# Fitting a helical minibinder to a double zinc ribbon protein

Let's begin with the surface the binder covers. Our target is a bacterial double zinc ribbon domain-containing protein, and the site is mostly helices and loops, studded with arginines among leucines and threonines. Across it lies a minibinder of 68 residues in three helices.

Here is the target: MKLISNFGRNCMDLIFPPVCGVCGVKLAVGSDDKMCSGCMAEIRFLRHPLCPVCGVEQIGQEGRGHLCGECLRLPPPYDVARSLVRYETAVRQLVHKLKYGGDTFVIGALADIIGGCDLSLFADCQWIVPVPLHLERLRARGLNQAATLARLFFSGREQAIRPDGLVRVRRTVAQTELRGIDRRKNLRNAFHPGSGFDLEKSIICLVDDVFTTGTTVSECSRVLKKHGAGAVKVLTLARAGIAR

And here is the starting binder: SFVDEKVDRAMYLYDEGLETGDPEYLEELEEVYEEVEEVAEKNPSEELLELLEGVQEMVVELEEILEQ

Predicted starting complex, target first:
């Protein structure tokens, strides 16, 4: 049996101290922690009851959730969506840092959050497809955070991850004529499946960083199903909510 | 660059609008759209048109969120 010496790690920590992946405060020498206690205390995991379709938290009930009013009114094209945590201060900072490449401490903090979650709902997914970038790719470091999260969610299943499994395609030329009033109609998403994998009757995990209105993941899901996917399950790190 | 600045500004305004629910962030994001639109009309490029589409998408998404 080989034991890893804590002395060597403690010496490295004196030279290269571990830091909180969220706020950057120095952590105790020899600590395996990836977040300070203050930032860890800010992490809010979504808890049942949840809408069985879109995964929104439901107040004042225990046990199984019920379809929320929005899913009853307009059923989404995906089969189920789940988010792990609320999109709040510490999580917002991790997502922001991830967009700029995420250092070892940021990745470690995310891995610890994800490691505390039961992802068995997604175990039957055959392909793992990140939502493609839009504005972020216009920056010099255009890293796709959804692809990074997919590798963290599905450690050991990297061959199922298709970073180019969906691509954004340009909207038609008519957009330059539809300024002002008509821009809402002009925002129909233009996604297309990438090449190199078989969608026919497959179960897809669609990955993104933050679930907001669900519009983007709904459009991606619609496209995947149009091209033969049997089911689409949505997994995001965080869910944004508007204060009521 | 202009594009980098507007991408960062748009992402900031969108994220703050999500966090706070304050409609002033939507108003500022619409101003970013108009600035990009003006520049793209004078000197169109693939990059500027893509930026314009992305900011427009953010405006619509944030507007929908705030109307809930």
């Amino acid at each position: 049996m080989k034991l890893i010496s804590n002395f060597g790690r403690n010496c490295m920590d004196l030279i290269f101290p571990p830091v909180c992946g969220v706020c950057g405060v120095k952590l105790a020498v020899g600590s395996d922690d990836k977040m300070c206690s203050g930032c860890m205390a800010e992490i809010r995991f979504l808890r049942h009851p949840l809408c069985p379709v879109c995964g929104v938290e439901q107040i004042g009930q225990e046990g199984r959730g019920h379809l929320c009013g929005e899913c009853l009114r307009l059923p989404p094209p995906y089969d189920v969506a789940r988010s792990l945590v609320r999109y709040e201060t510490a999580v917002r900072q991790l997502v922001h840092k991830l967009k700029y490449g995420g250092d070892t401490f940021v990745i470690g903090a995310l891995a610890d959050i994800i490691g505390g979650c039961d992802l068995s709902l997604f175990a039957d997914c055959q392909w793992i497809v990140p939502v493609p970038l839009h504005l972020e790719r216009l920056r010099a470091r255009g890293l796709n955070q959804a692809a990074t999260l997919a590798r963290l969610f599905f450690s050991g299943r990297e061959q199922a991850i298709r970073p180019d499994g969906l691509v954004r395609v340009r909207r038609t030329v008519a957009q330059t004529e539809l300024r002002g009033i008509d821009r809402r109609k002009n925002l129909r998403n233009a996604f297309h499946p990438g090449s190199g994998f078989d969608l026919e009757k497959s179960i897809i995990c669609l990955v993104d960083d933050v679930f907001t209105t669900g519009t983007t993941v709904s459009e991606c899901s619609r496209v995947l199903k149009k091209h033969g996917a049997g089911a689409v399950k949505v997994l995001t790190l965080a869910r944004a909510g508007i204060a009521r | 660059s202009f594009v980098d600045e507007k991408v960062d500004r748009a992402m900031y305004l969108y994220d703050e609008g999500l966090e706070t629910g304050d409609p002033e962030y939507l108003e500022e994001l619409e101003e970013v759209y108009e600035e990009v639109e003006e520049v793209a009309e004078k000197n169109p490029s693939e990059e500027l048109l893509e930026l314009l589409e992305g900011v427009q998408e953010m405006v619509v998404e944030l507007e929908e969120i705030l109307e809930q």

All the structures and binding effects I describe come from a prediction model, with no laboratory test behind them.

Each design alters the best binder so far, which I call the template. Residues numbered up to 68 are the binder's, and every higher number I mention belongs to the target.

## E16M/E46R/I65K

Relative to the template, E16M/E46R/I65K is predicted to strongly disfavor complex formation. Beforehand, binder E16 and E46 form salt bridges with target R92 and R170, while I65 rests against T212, T213 and I242. Afterwards, the binder cannot be placed reliably. Removing acids and adding positive charges plausibly suits this arginine-rich surface poorly, though we can't divide the blame. The template stays.

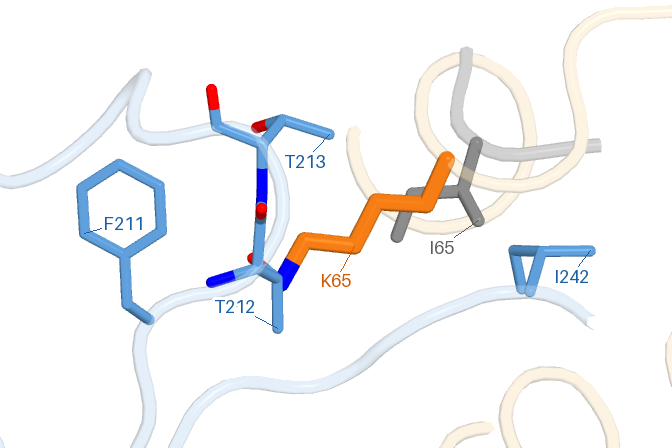
I65K overlaid on the earlier pose, with the old side chain gray, the new one orange, and target T212, T213 and I242 blue. In every panel, a dashed line is a polar contact in that particular model; the description keeps to bonds found in a majority of the models.

## M11W/V59W/I65Q

The model suggests that M11W/V59W/I65Q leaves affinity far lower than before. In the template, M11 lies against target K99, E136 and R139, and V59 just grazes R183. The variant has no dependable pose, so I can only infer that the tryptophans are too bulky, or that glutamine replaces I65's nonpolar contact badly. We keep none of it.

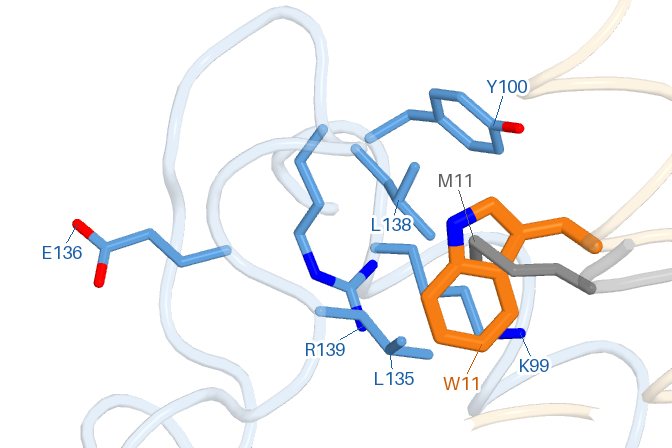
M11W among target K99, Y100, E136 and R139.

## E53S/E61Y

Next comes E53S/E61Y, a large predicted regression from the template. Both positions are on the binder's third helix, where E53 brushes target H134, R170 and R171, and E61 hydrogen-bonds to T216. A tyrosine ring may fit that polar spot poorly, but there is no trustworthy structure to check. The template stands.

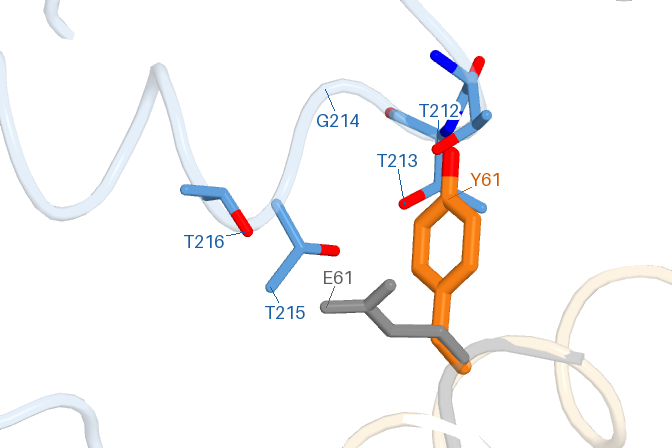
E61Y overlaid on the earlier pose, beside target T212, T213, T215 and T216.

## A10L/E47K/E53D

Against the template, A10L/E47K/E53D roughly ties on predicted affinity. Glancing contacts become closer ones: L10 meets target L135, K47 meets L138, and D53 hydrogen-bonds to the backbone of R171. Meanwhile, binder D8 loses its salt bridge to R139, and D15 its hydrogen bond to Y87. Gains and losses may cancel, and we stay with the starting binder.

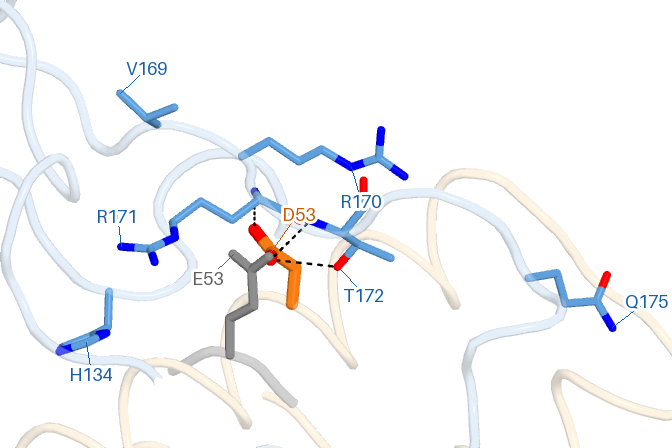
E53D near target H134, R170 and R171.

## V7Q/V60M/E61L

In silico, the affinity of V7Q/V60M/E61L declines sharply. Binder V7 normally nestles among target L135, L138 and R139, while V60 skims R184. Glutamine puts a polar group beside those leucines, and leucine at 61 has no side-chain atom to hydrogen-bond with T216. Either could hurt, but the new placement is too uncertain to tell. We discard the design.

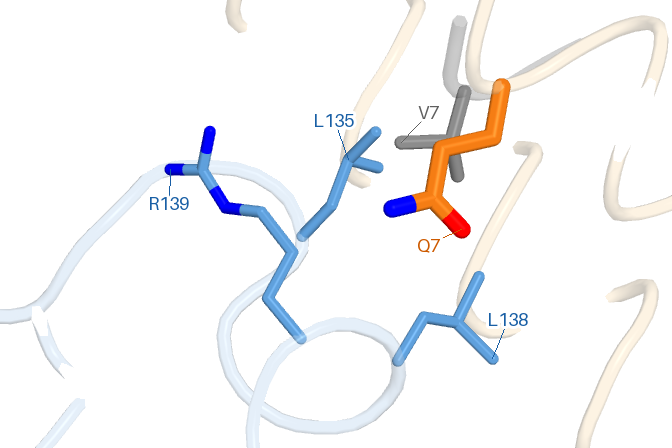
V7Q beside target L135, L138 and R139.

## D4R/E53F

Relative to the template, D4R/E53F seems to favor complex formation in the model. D4 hardly reaches target L138 and R139, whereas R4 leans on A140. At 53, a loosely engaged glutamate gives way to a ring lying against R171 and I181. An aromatic face can suit both arginine and isoleucine, which may help, although neither change is tested alone. Both enter the template.

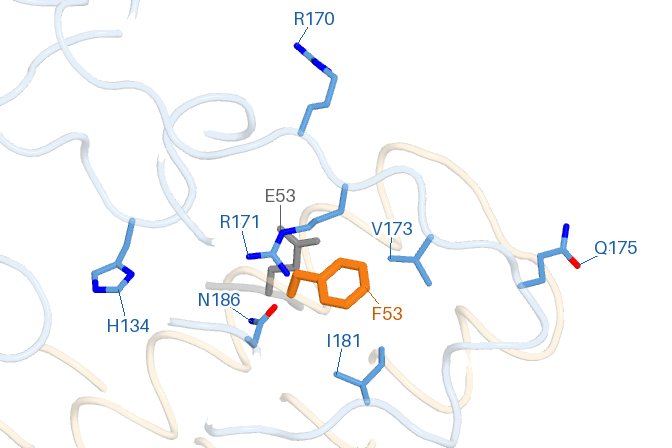
E53F among target R171, V173, I181 and N186.

## E19Y/E50D/I65F

The model suggests that E19Y/E50D/I65F leaves affinity higher than before. Where E19 makes only faint contact, Y19 lies along target R92, Q93 and H96, with a backbone hydrogen bond to R92. D50 keeps the contact with L138 and the salt bridge to R137, and adds a bridge to R170. F65 extends isoleucine's contact with T212 to Y87 and A240. Broader coverage by the rings is a plausible reason, and all three changes go forward.

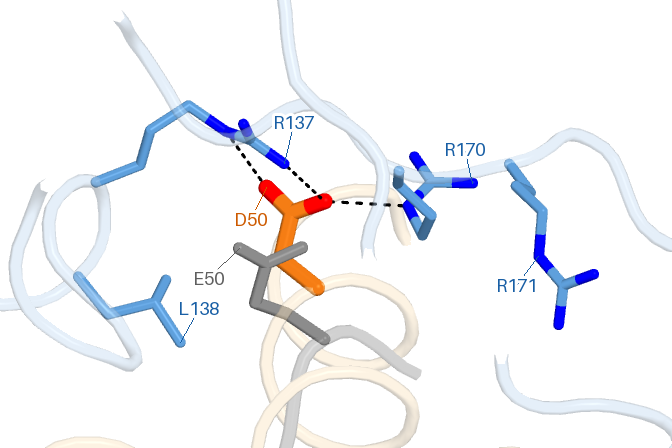
E50D beside target R137, L138 and R170.

## M11Y/Y14F/D50E

For M11Y/Y14F/D50E, the prediction is essentially no change. Y11 keeps methionine's neighbors and adds hydrogen bonds to target R139 and the backbone of H134. F14 touches H134 just as tyrosine does, suggesting that the hydroxyl matters little. E50 holds R137 but lets go of R170, perhaps offsetting the new bonds. We keep the template.

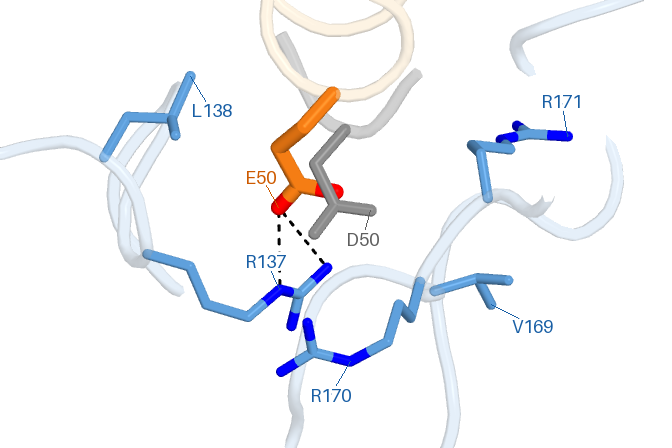
D50E near target R137, L138 and R170.

## Q56E/E61K

Against the template, Q56E/E61K about ties on modelled affinity. Position 56 stays against target R183, leaves L187 and gains a salt bridge to R171. K61 gives up glutamate's hydrogen bonds to H134 and T216, and the whole binder shifts. So an acid at 61 appears dispensable in this combination, possibly because the new bridge compensates. Neither change is adopted.

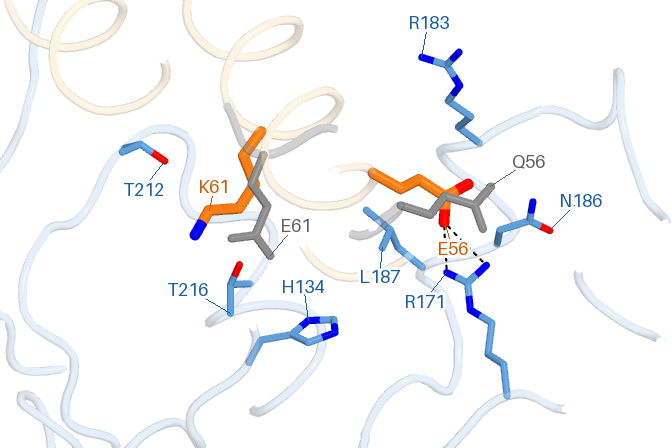
Q56E and E61K with target H134, R171, R183 and T216.

## K42E/Q56E

In silico, the affinity of K42E/Q56E declines relative to the template. Position 42, on the binder's second helix, has no lasting target contact in either form. E56 again keeps R183 and loses L187, this time with no bridge to R171. Farther away, binder E16 loses H96 and Y100. The local contacts don't clearly explain the decline, and we drop the pair.

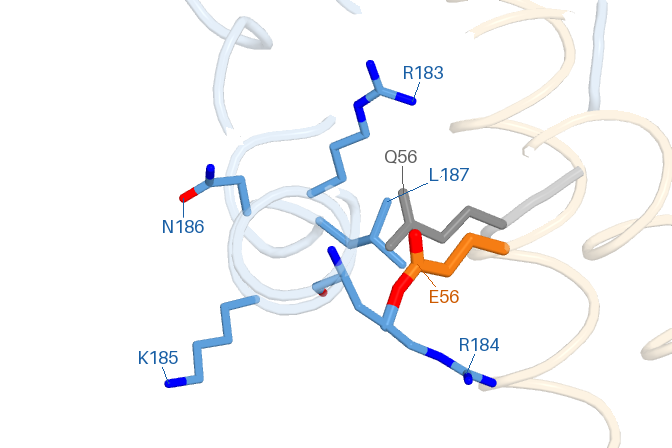
Q56E beside target R183, N186 and L187.

## L52A/F65V

Relative to the template, L52A/F65V is expected to disfavor complex formation. Both side chains shrink. Alanine no longer reaches target L178, and valine keeps T212 but gives up the ring's contacts with Y87 and A240. Less buried nonpolar surface is the likely cost, so L52 and F65 stay.

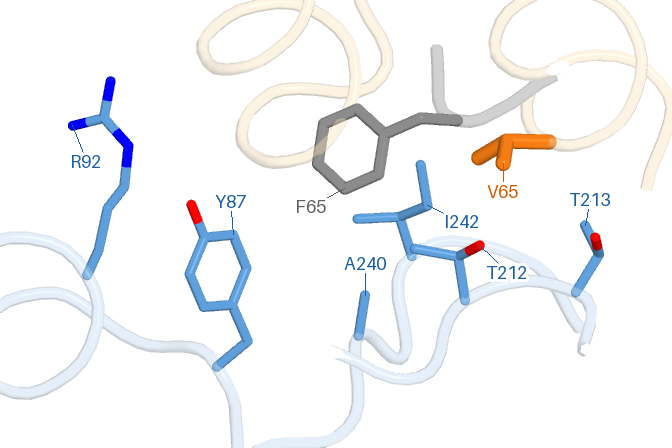
F65V among target Y87, T212 and A240.

## D50E/L52K/E61N

The model suggests that D50E/L52K/E61N leaves affinity about where it was. E50 keeps target R137 and L138 but loses R170, and K52 loses L178. N61 no longer bonds to H134, yet its amide preserves the hydrogen bond to T216. Since losing the L178 contact is tolerated here, I suspect F65V matters more than L52A in the previous design. The template is unchanged.

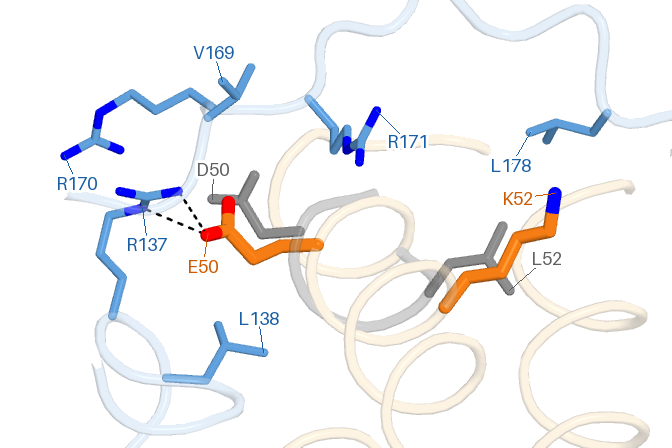
D50E and L52K with target R137, L138, R170 and L178.

## E28Q/Y33E/V60I

Now take E28Q/Y33E/V60I, a predicted improvement on the template. Position 28 has no regular target partner before or after. Y33 merely grazes L178, whereas E33 forms a salt bridge with R183. I60 retains valine's contacts with R183 and R184 and also reaches L187. Charge pairing and fuller packing may both help, but the binder also shifts, which blurs the credit. This becomes our template.

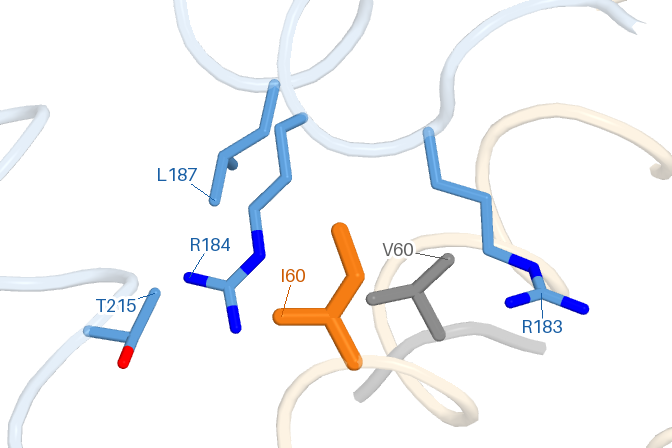
V60I beside target R183, R184 and L187.

## M11Q/F53S

Against the template, M11Q/F53S loses on computed affinity. Q11 trades methionine's packing against target E136 and R139 for a hydrogen bond to R139. Where F53 covers R171 and N186, serine scarcely reaches R171. The new bond probably can't repay the lost packing, and we keep M11 and F53.

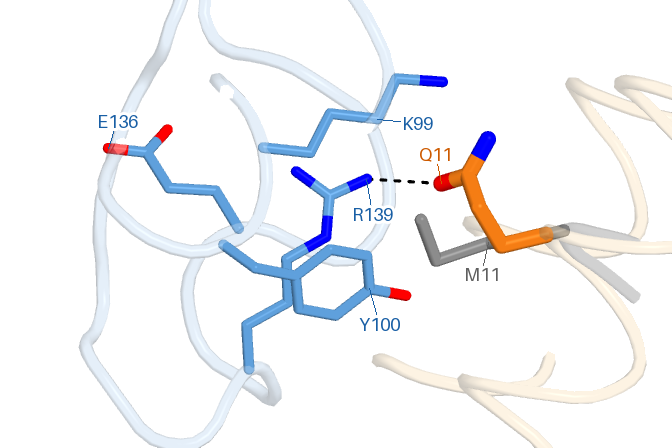
M11Q near target K99, E136 and R139.

## L51W/G54V

In silico, the affinity of L51W/G54V falls far below the template's. W51 adds target R137 to leucine's contact with L138. V54 presses against H134 and L135, but glycine's backbone hydrogen bond to H134 disappears. Meanwhile, binder V3 and V7 come away from L138, and V7 from L135 too. My reading is that the extra bulk pries the first helix off these leucines. We discard both changes.

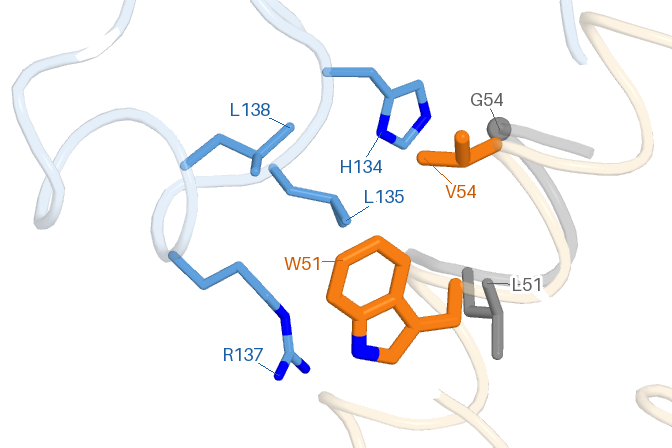
L51W and G54V with target H134, L135, R137 and L138.

## E37M/D50A

Relative to the template, E37M/D50A is predicted to favor complex formation. E37 only brushes target L178 and R179, while methionine settles against both, and nearby binder E34 gains a salt bridge to R179. A50 gives up the bridge to R137 but still touches L138. That bridge seems expendable here, perhaps outweighed by the gains along the second helix. We carry both changes forward.

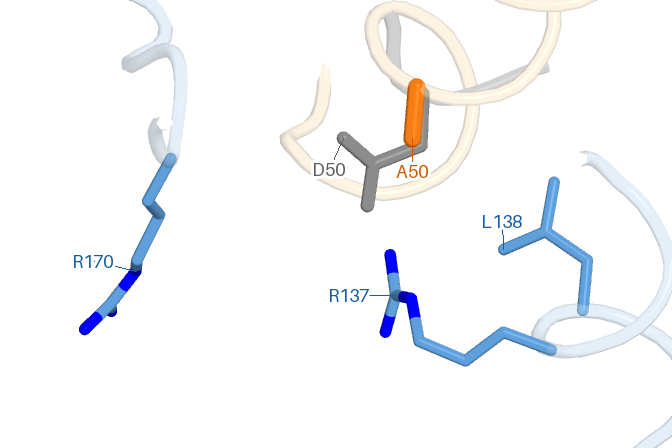
D50A beside target R137, L138 and R170.

## D4R/E19Y/E28Q/Y33E/E37M/E50A/E53F/V60I/I65F

That last design is the best overall, with a confidently modelled interface and far better predicted binding than the starting binder.

Here is its sequence: SFVREKVDRAMYLYDEGLYTGDPEYLEQLEEVEEEVMEVAEKNPSEELLALLFGVQEMVIELEEFLEQ

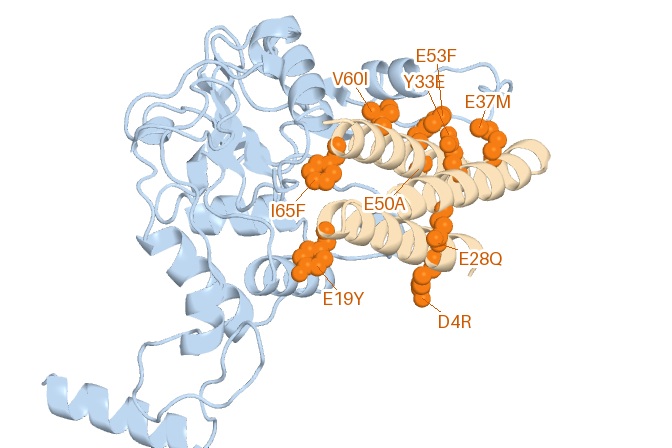
The whole final complex, with the target pale blue, the binder pale orange, and side chains that differ from the start as orange spheres.

So what does this target want? The predictions favor acids facing its arginines: binder D8 at target R139, D15 and E16 at R92, E33 at R183, E34 and E41 at R179, E46 at R170, E57 at R168, and E64 at R184.

Between those charges, they favor nonpolar packing: V7 against target L135 and L138, M11 against E136 and R139, M37 against L178, and I60 against L187. Aromatic rings at binder positions 19, 53 and 65 accompany predicted gains. Position 50 accepts an acid or alanine, and 61 tolerates glutamate, asparagine or lysine.

Because the changes come in groups, these preferences are inferences, and so are the warnings. The predictions favor avoiding added bulk at 51 and 54, serine at 53, small or polar residues at 65, leucine or tyrosine at 61, and a broad shift toward positive charge opposite the target's arginines.